Reading a nanobody interface, swap by swap

The target is NADH dehydrogenase [ubiquinone] 1 alpha subcomplex subunit 2, from a jawed vertebrate: MAAPAVRAIGSNLSKNLREIRLHFCQTSAGSQGARDFVQQHYVTLKKANPEFPILIRECSAVQPRLWVRYALGKEQSVPLDSMSADQVAKVLEHAVSVKV

The starting binder is a nanobody of 125 residues: EVQLLESGGGLVQPGGSLRLSCAASGRTLGILRSGWFRQAPGKGREFVATIDIIKDSTYYGDSVKGRFTISRDNSKNTAYLQMNSLRAEDTAVYYCAAGSGNTDDYSSPGGYKYWGQGTQVTVSS

This is the structural model for those sequences.
Amino acid sequence: MAAPAVRAIGSNLSKNLREIRLHFCQTSAGSQGARDFVQQHYVTLKKANPEFPILIRECSAVQPRLWVRYALGKEQSVPLDSMSADQVAKVLEHAVSVKV
Amino acid sequence: EVQLLESGGGLVQPGGSLRLSCAASGRTLGILRSGWFRQAPGKGREFVATIDIIKDSTYYGDSVKGRFTISRDNSKNTAYLQMNSLRAEDTAVYYCAAGSGNTDDYSSPGGYKYWGQGTQVTVSS
Repeated sequence: MAAPAVRAIGSNLSKNLREIRLHFCQTSAGSQGARDFVQQHYVTLKKANPEFPILIRECSAVQPRLWVRYALGKEQSVPLDSMSADQVAKVLEHAVSVKV
Repeated sequence: EVQLLESGGGLVQPGGSLRLSCAASGRTLGILRSGWFRQAPGKGREFVATIDIIKDSTYYGDSVKGRFTISRDNSKNTAYLQMNSLRAEDTAVYYCAAGSGNTDDYSSPGGYKYWGQGTQVTVSS
């Protein structure tokens, strides 16, 4: 079952965003929410946004972080440390909604 | 890398209303918490209100509960403080604040990384 935030995003990733990248550690506790978010929601998001780049990078000993590329090459990021999967989903919904 | 600009302050009679705005510019993706603090002459900085996007929650200082409402419009990168039933003791410089917090320090100035310049609110007959 998709989280409310993932359902709200739907097929709209490309409206304001050009690319997202999720970086996180494959084993650390601080990345558990990011791992869970990918396991629970990646397929739903990719099916709804088949041409939108969603890059997943698992690395040893990295702090989890969402990177977002907006129009005109503008990039921003936000740490995801110790967030739950639902909170990670809310960060992504926020990223879609903010004006850059 | 984030700038906050308050507006909406001014002079108002007791019982009146004002709406403060806090427009954010710059790298705004990391702003997950927006808050308001105030400082009256000769007093320390007092927590007024906060809105937390991640927890989907609002919090208020005891002296303003029921009278003030915080809200946020992400499409405009702007937080608002609606102040109703204003009293003389609400007279202060109001500062907007922003941070990345998903933490319990929402009522402490240390929980916010970015601050505005302040806007004066004066409640006088």

The site combines target strand residues V68, Y70 and E75 to P79 with a helix bearing Q87, K90, V91, H94, A95 and S97, flanked by loops carrying S82, M83 and V98 to V100. The binder's CDR1 loop touches both strands and helix, CDR2 meets the helix, and framework residues N74 and N77 reach the target's tail. Numbering runs sequentially along each chain, not by an antibody scheme.

Every structure and outcome here is computed, and none is measured. Each round alters the parent, the best design so far, and only a variant that ranks higher replaces it.

What does R27→Y + T28→R do? In CDR1, R27 hydrogen-bonds to the backbone of target E75 and rests against Q76, while the backbone of T28 bonds to Q76. The pair ranks lower. Y27 makes a backbone bond to Q76 and reaches target H94 and V98, R28 only grazes Q76, and binder L29 loses its S77 contact and backbone bond to H94. The new contacts may not repay the disturbance to the loop.

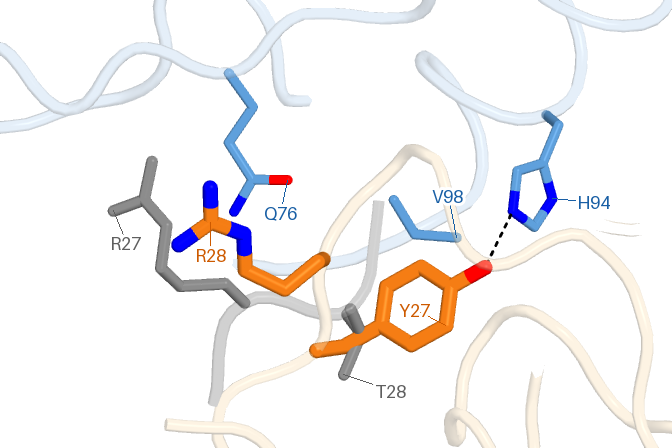
R27→Y + T28→R near target Q76, H94 and V98, with the old binder laid onto the new pose, old side chains gray, new ones orange and target residues blue. In every panel, a dashed line is a polar contact in that particular model; only those that persist from model to model count as bonds in the text.

How about I54→Y + N102→T? I54 in CDR2 lies against target Q87, K90 and V91, and N102 in CDR3 just brushes Q87. The predicted effect is negative. Y54 keeps only Q87 and T102 has no lasting contact, although binder L32 gains V91. The aromatic ring may fit the helix poorly, but either swap could be responsible.

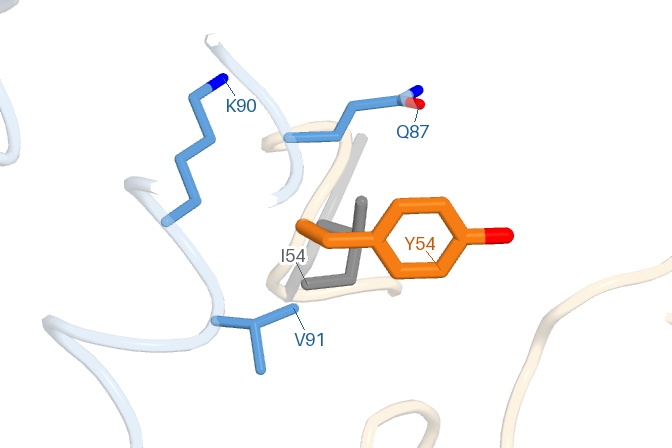
I54→Y beside target Q87, K90 and V91.

Where does I31→L + I54→Q land? The backbone of CDR1 residue I31 bonds to target H94, and I54 again starts against Q87, K90 and V91. This variant ranks far lower. L31 has no stable contact, Q54 meets M83 and Q87, and binder L29 loses V68 and its bond to H94. Perhaps isoleucine's branching helps shape CDR1, though the lost hydrophobic contact at 54 could also matter.

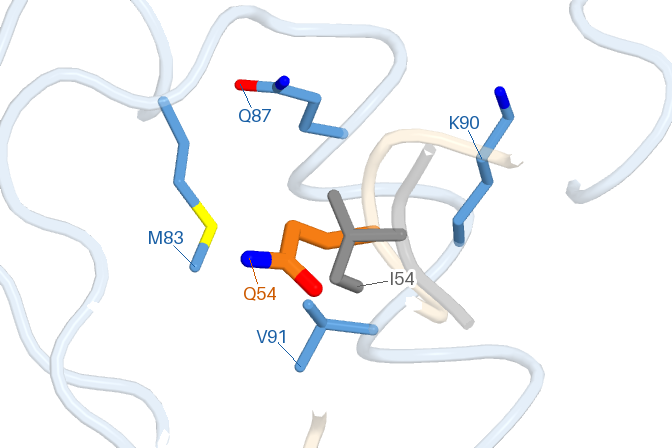
I54→Q with target M83, Q87, K90 and V91.

What follows from R27→Q alone, replacing the arginine that bonds to target E75 and leans on Q76? It ranks higher and becomes the parent. Q27 still leans on Q76 without the E75 bond, and binder I54 loses its packing against K90 and V91. These contacts do not explain the gain; a shorter, uncharged side chain may simply be easier to accommodate.

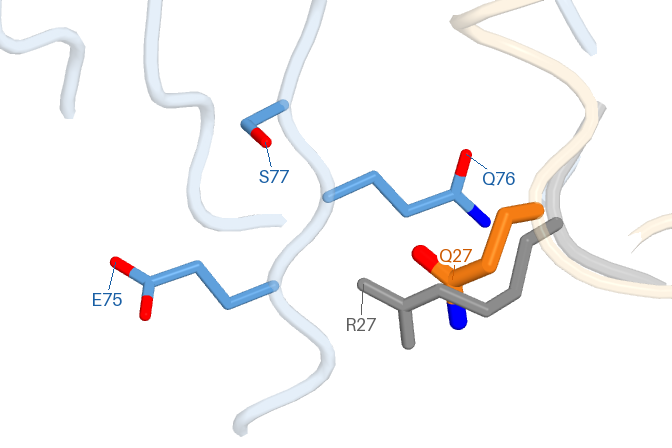
R27→Q alongside target E75, Q76 and S77.

What should we expect of L29→I + G101→W? L29 in CDR1 nestles among target V68, Q76, S77, V78 and A95, with backbone bonds to Q76 and H94, while G101 in CDR3 has no regular partner. The design ranks lower. I29 keeps most of this but misses V68; W101 reaches S82, M83 and Q87, and binder N102 loses a bond it makes to Q87 in this parent. Added surface need not help, though the two effects cannot be separated.

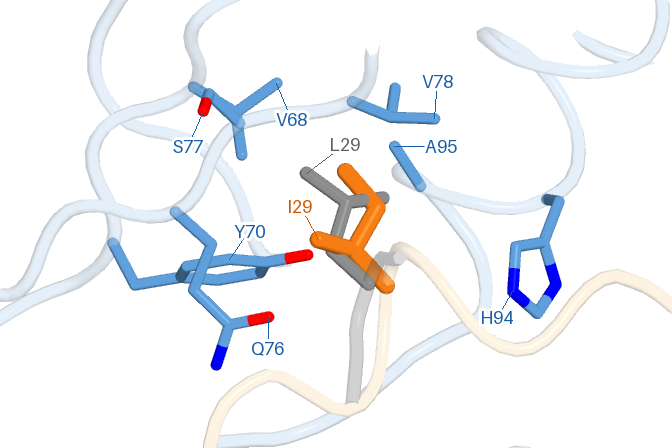
L29→I among target V68, Y70, Q76, S77, V78, H94 and A95.

And L29→Y by itself, in that same niche between target V68, V78 and A95? The predicted effect is strongly negative, and the binder can no longer be placed reliably. A rigid ring with a polar tip is probably too much for a space that accommodates leucine.

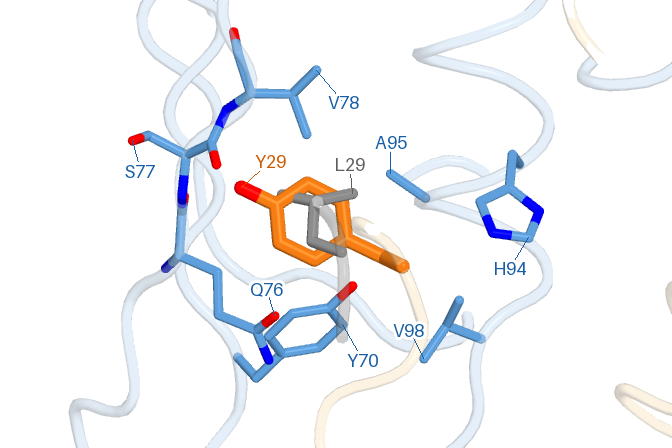
L29→Y with target Y70, Q76, S77, V78, H94, A95 and V98.

What comes of I53→H, where the CDR2 isoleucine sits against target H94? It ranks far lower, and no trustworthy arrangement of the complex emerges. The H94 ring plausibly prefers a nonpolar neighbour to another polar ring, but there are no new contacts to confirm this.

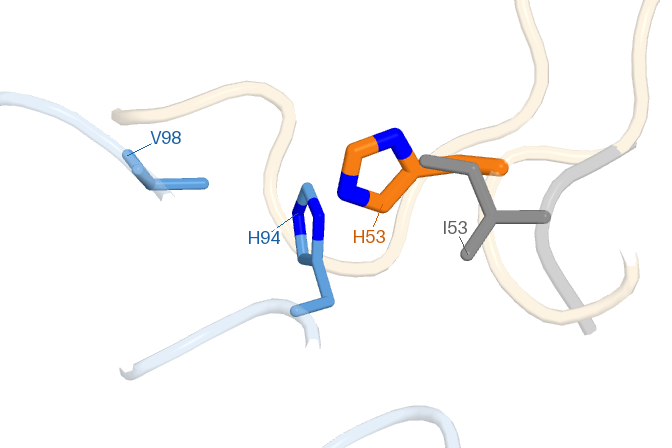
I53→H near target H94 and V98, with the variant laid onto the parent's pose.

How does L32→V fare? In this parent, the CDR1 leucine spans target V78 and H94. The variant ranks much lower. V32 makes no consistent contact, which suggests that valine, still hydrophobic but a carbon shorter, cannot bridge strand and helix.

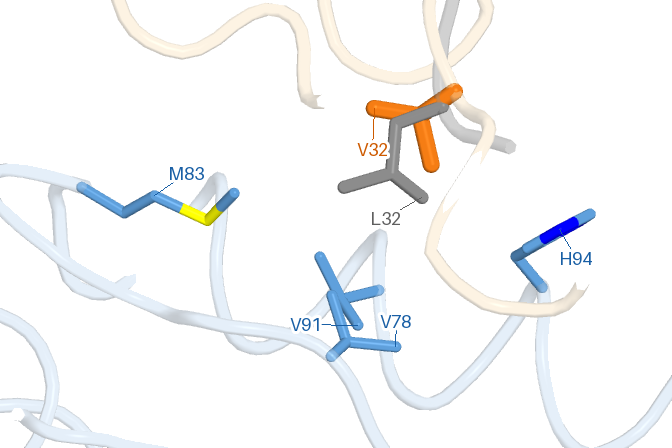
L32→V with target V78, M83, V91 and H94.

What happens with L29→I + I54→D? L29 fills its niche by target V68 and V78, while I54 now touches M83 and Q87 and bonds through its backbone to K90. The predicted effect is large and negative. I29 keeps the packing but loses the H94 bond, and D54 scarcely reaches K90. Binder I31 also loses its H94 bond, and N74 lets go of S97. Since the earlier pair containing I29 suffers less, a charge on this partly nonpolar patch may add to the cost.

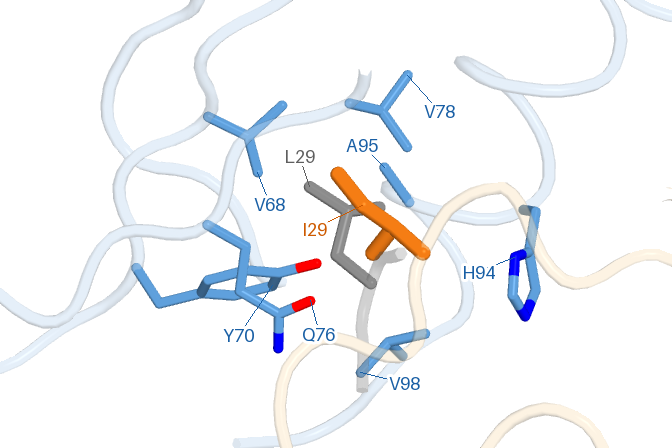
L29→I amid target V68, Y70, Q76, V78, H94, A95 and V98.

What if L32→R replaces the leucine between target V78 and H94? The result ranks far lower. R32 finds no settled partner, and binder L29 loses V68, S77 and its H94 bond, although N74 gains contact with H94. Arginine has reach, but its charge probably sits badly on this hydrophobic surface.

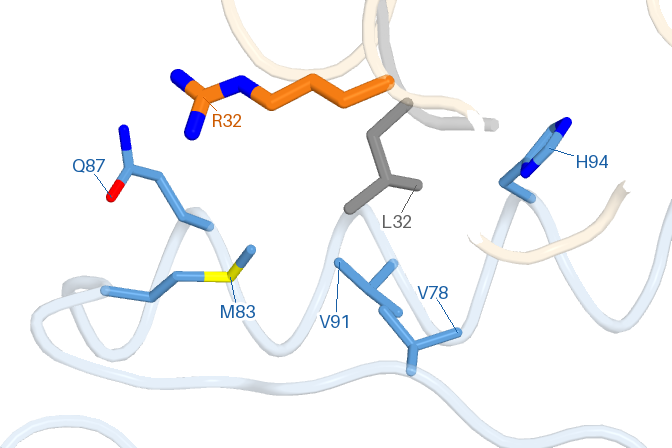
L32→R near target V78, M83, Q87, V91 and H94.

What is the effect of I31→P, at the residue whose backbone bonds to target H94? The predicted effect is sharply negative, leaving the binder's position uncertain. Proline has no amide hydrogen to donate and restricts the backbone, so it may remove that bond or bend the loop.

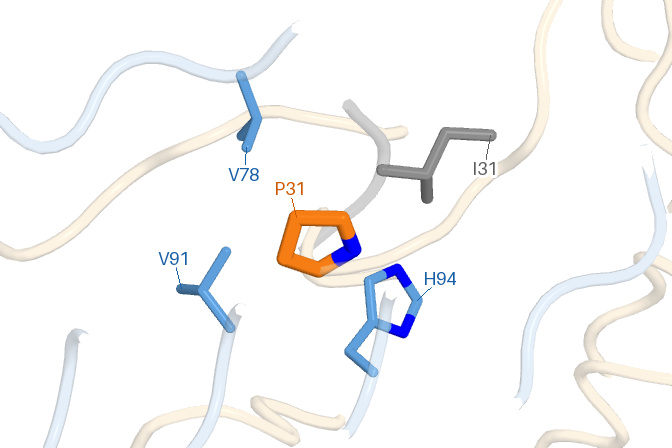
I31→P by target V78, V91 and H94, with the variant laid onto the parent's pose.

How does Q27→R + Y106→F compare? Q27 rests on target Q76, and Y106 in CDR3 has no persistent contact. This combination ranks lower. R27 regains the bond to the E75 backbone and keeps Q76, while F106 remains unengaged. That agrees with the earlier preference for glutamine, though F106 may contribute.

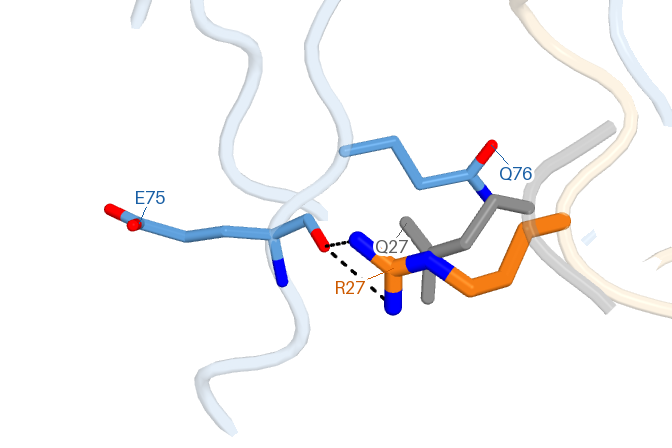
Q27→R next to target E75 and Q76.

What about G26→T, where the CDR1 glycine makes a backbone bond to target Q76? It ranks far lower. T26 loses that contact, Q27 leaves Q76, and the backbone bonds from T28 to Q76 and L29 to H94 disappear. T28 bonds to Q76 by its side chain instead, and I54 regains K90 and V91. Glycine may permit a backbone shape that threonine resists.

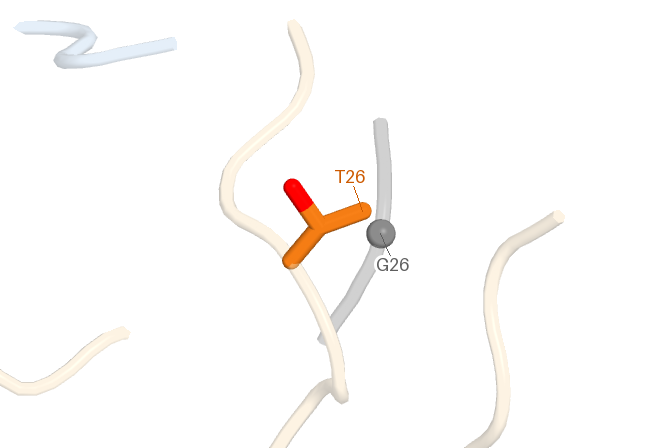
G26→T, with the old binder laid onto the new pose and no target residue in drawing range.

What does T28→V bring, given that T28 holds target Q76 through its backbone? The predicted effect is positive, and this becomes the parent. V28 keeps the bond and adds contact with target V98, while framework N74 gains a hydrogen bond to H94 and recovers a backbone bond to K99. Exchanging a hydroxyl for a methyl preserves the branched shape and likely suits nonpolar V98.

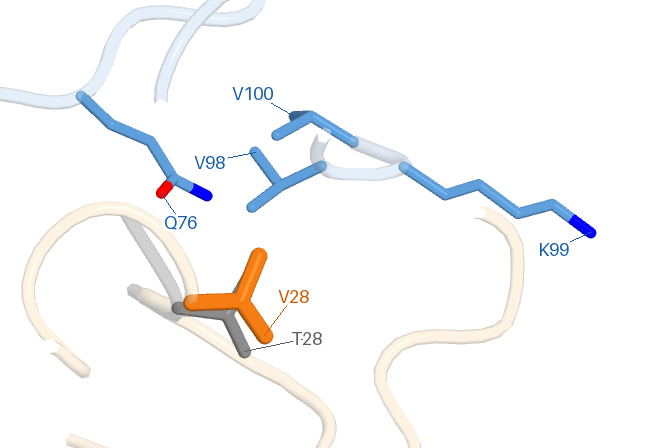
T28→V with target Q76, V98, K99 and V100.

Which way does L32→F go, again starting from leucine against target V78 and H94? It ranks much lower. F32 keeps both and adds V91, and binder D56 forms a salt bridge with K90. However, I31 loses its bond to H94, and N74 its bonds to H94 and S97. The bulkier ring may wedge these neighbours out of alignment.

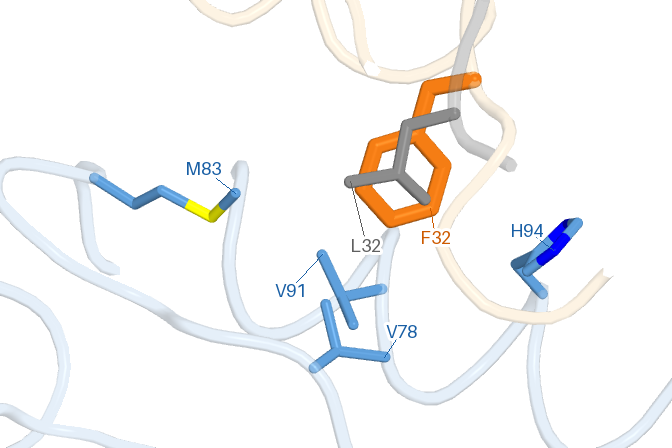
L32→F among target V78, M83, V91 and H94.

And G26→L, at the glycine whose backbone bonds to target Q76? The predicted effect is strongly negative. The binder shifts, L26 has no stable contact, Q27 moves from Q76 to V98, and V28 loses both Q76 and V98. Taken with threonine, this suggests that the loop needs glycine's flexibility or small size.

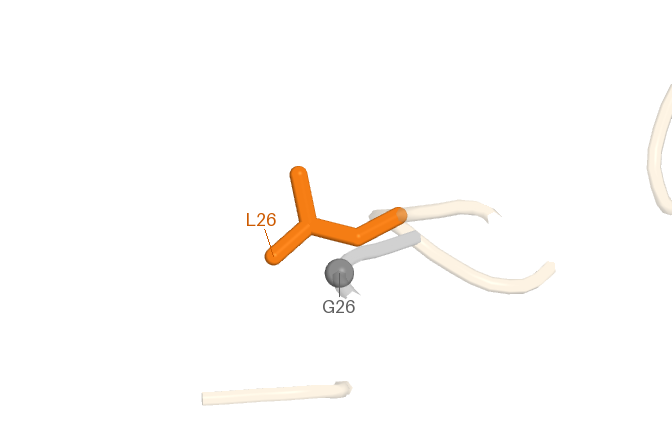
G26→L, with the old binder overlaid on the new pose and no target residue in drawing range.

What do we get from L32→Q + D56→E? L32 bridges target V78 and H94, and D56 in CDR2 lightly touches K90. The pair ranks far lower. Q32 only skims V78 and M83, and E56 has no dependable contact. Binder N74 gains packing with H94, but V28 loses V98, and L29 loses S77 and its H94 bond. Polarity at 32 is the likelier cause, given arginine's result, but it is not isolated here.

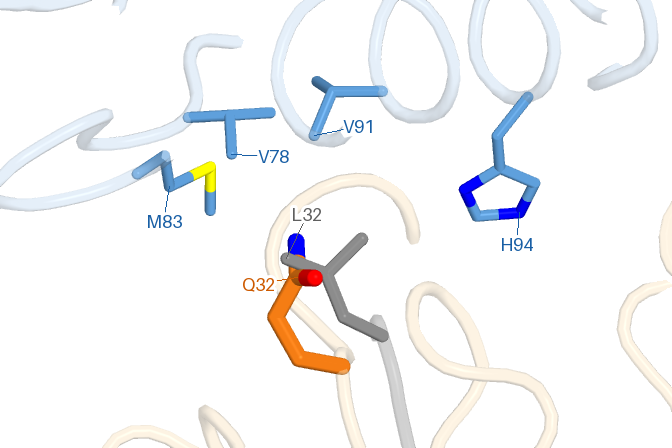
L32→Q beside target V78, M83, V91 and H94.

How does G30→L + I54→L turn out? G30 in CDR1 hardly meets target V78, while I54 touches Q87 and makes a backbone bond to K90. The variant ranks higher and is kept. L30 lies against V78, and L54 adds M83 to the existing contacts. Binder L32 gains V91, and N102 bonds to Q87 and the S82 backbone, although L29 gives up its H94 bond. Fuller hydrophobic coverage is a plausible reason, but neither swap can take the credit alone.

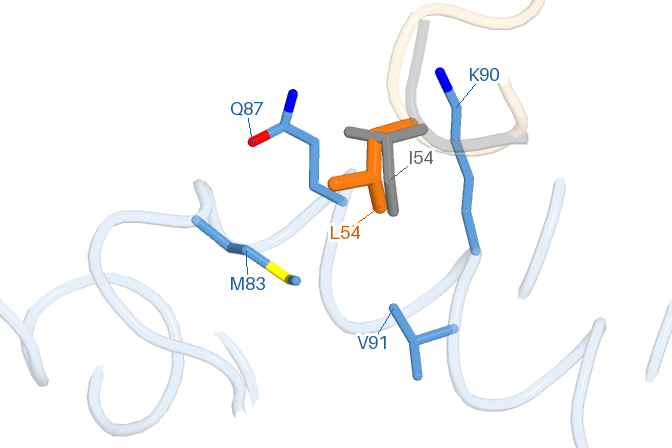
I54→L with target M83, Q87, K90 and V91.

The best design overall carries R27→Q + T28→V + G30→L + I54→L. It ranks far higher than the start, and its interface is predicted with confidence.

Its sequence is: EVQLLESGGGLVQPGGSLRLSCAASGQVLLILRSGWFRQAPGKGREFVATIDILKDSTYYGDSVKGRFTISRDNSKNTAYLQMNSLRAEDTAVYYCAAGSGNTDDYSSPGGYKYWGQGTQVTVSS

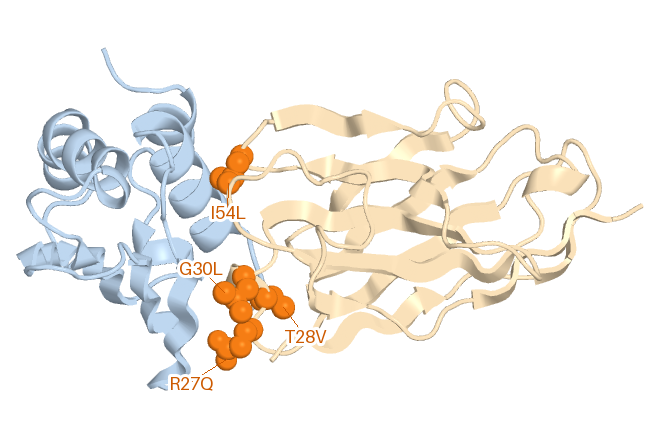
The whole final complex, with the target pale blue, the binder pale orange and side chains that differ from the start as orange spheres.

So what does this target want? The predictions favor a CDR1 whose backbone bonds to target Q76 and H94 while aliphatic side chains cover V68, V78, V91, A95 and V98. On the binder, that means glycine at 26, glutamine over arginine at 27, valine at 28, isoleucine at 31 and leucines at 29 and 32. In CDR2 they favor nonpolar I53 against target H94, and L54 against M83 and Q87, a choice supported only together with L30. Binder N74, N77 and N102 supply hydrogen bonds around the edges.

The predictions argue against larger residues at 26, tyrosine at 29, proline at 31, histidine at 53, and shorter, aromatic or charged replacements at 32. Polar residues at 32 and 54 also look unfavorable, on the weaker evidence of paired swaps. Above all, they favor nonpolar contact that leaves CDR1 seated, since a new ring contact or salt bridge can come with losses next door.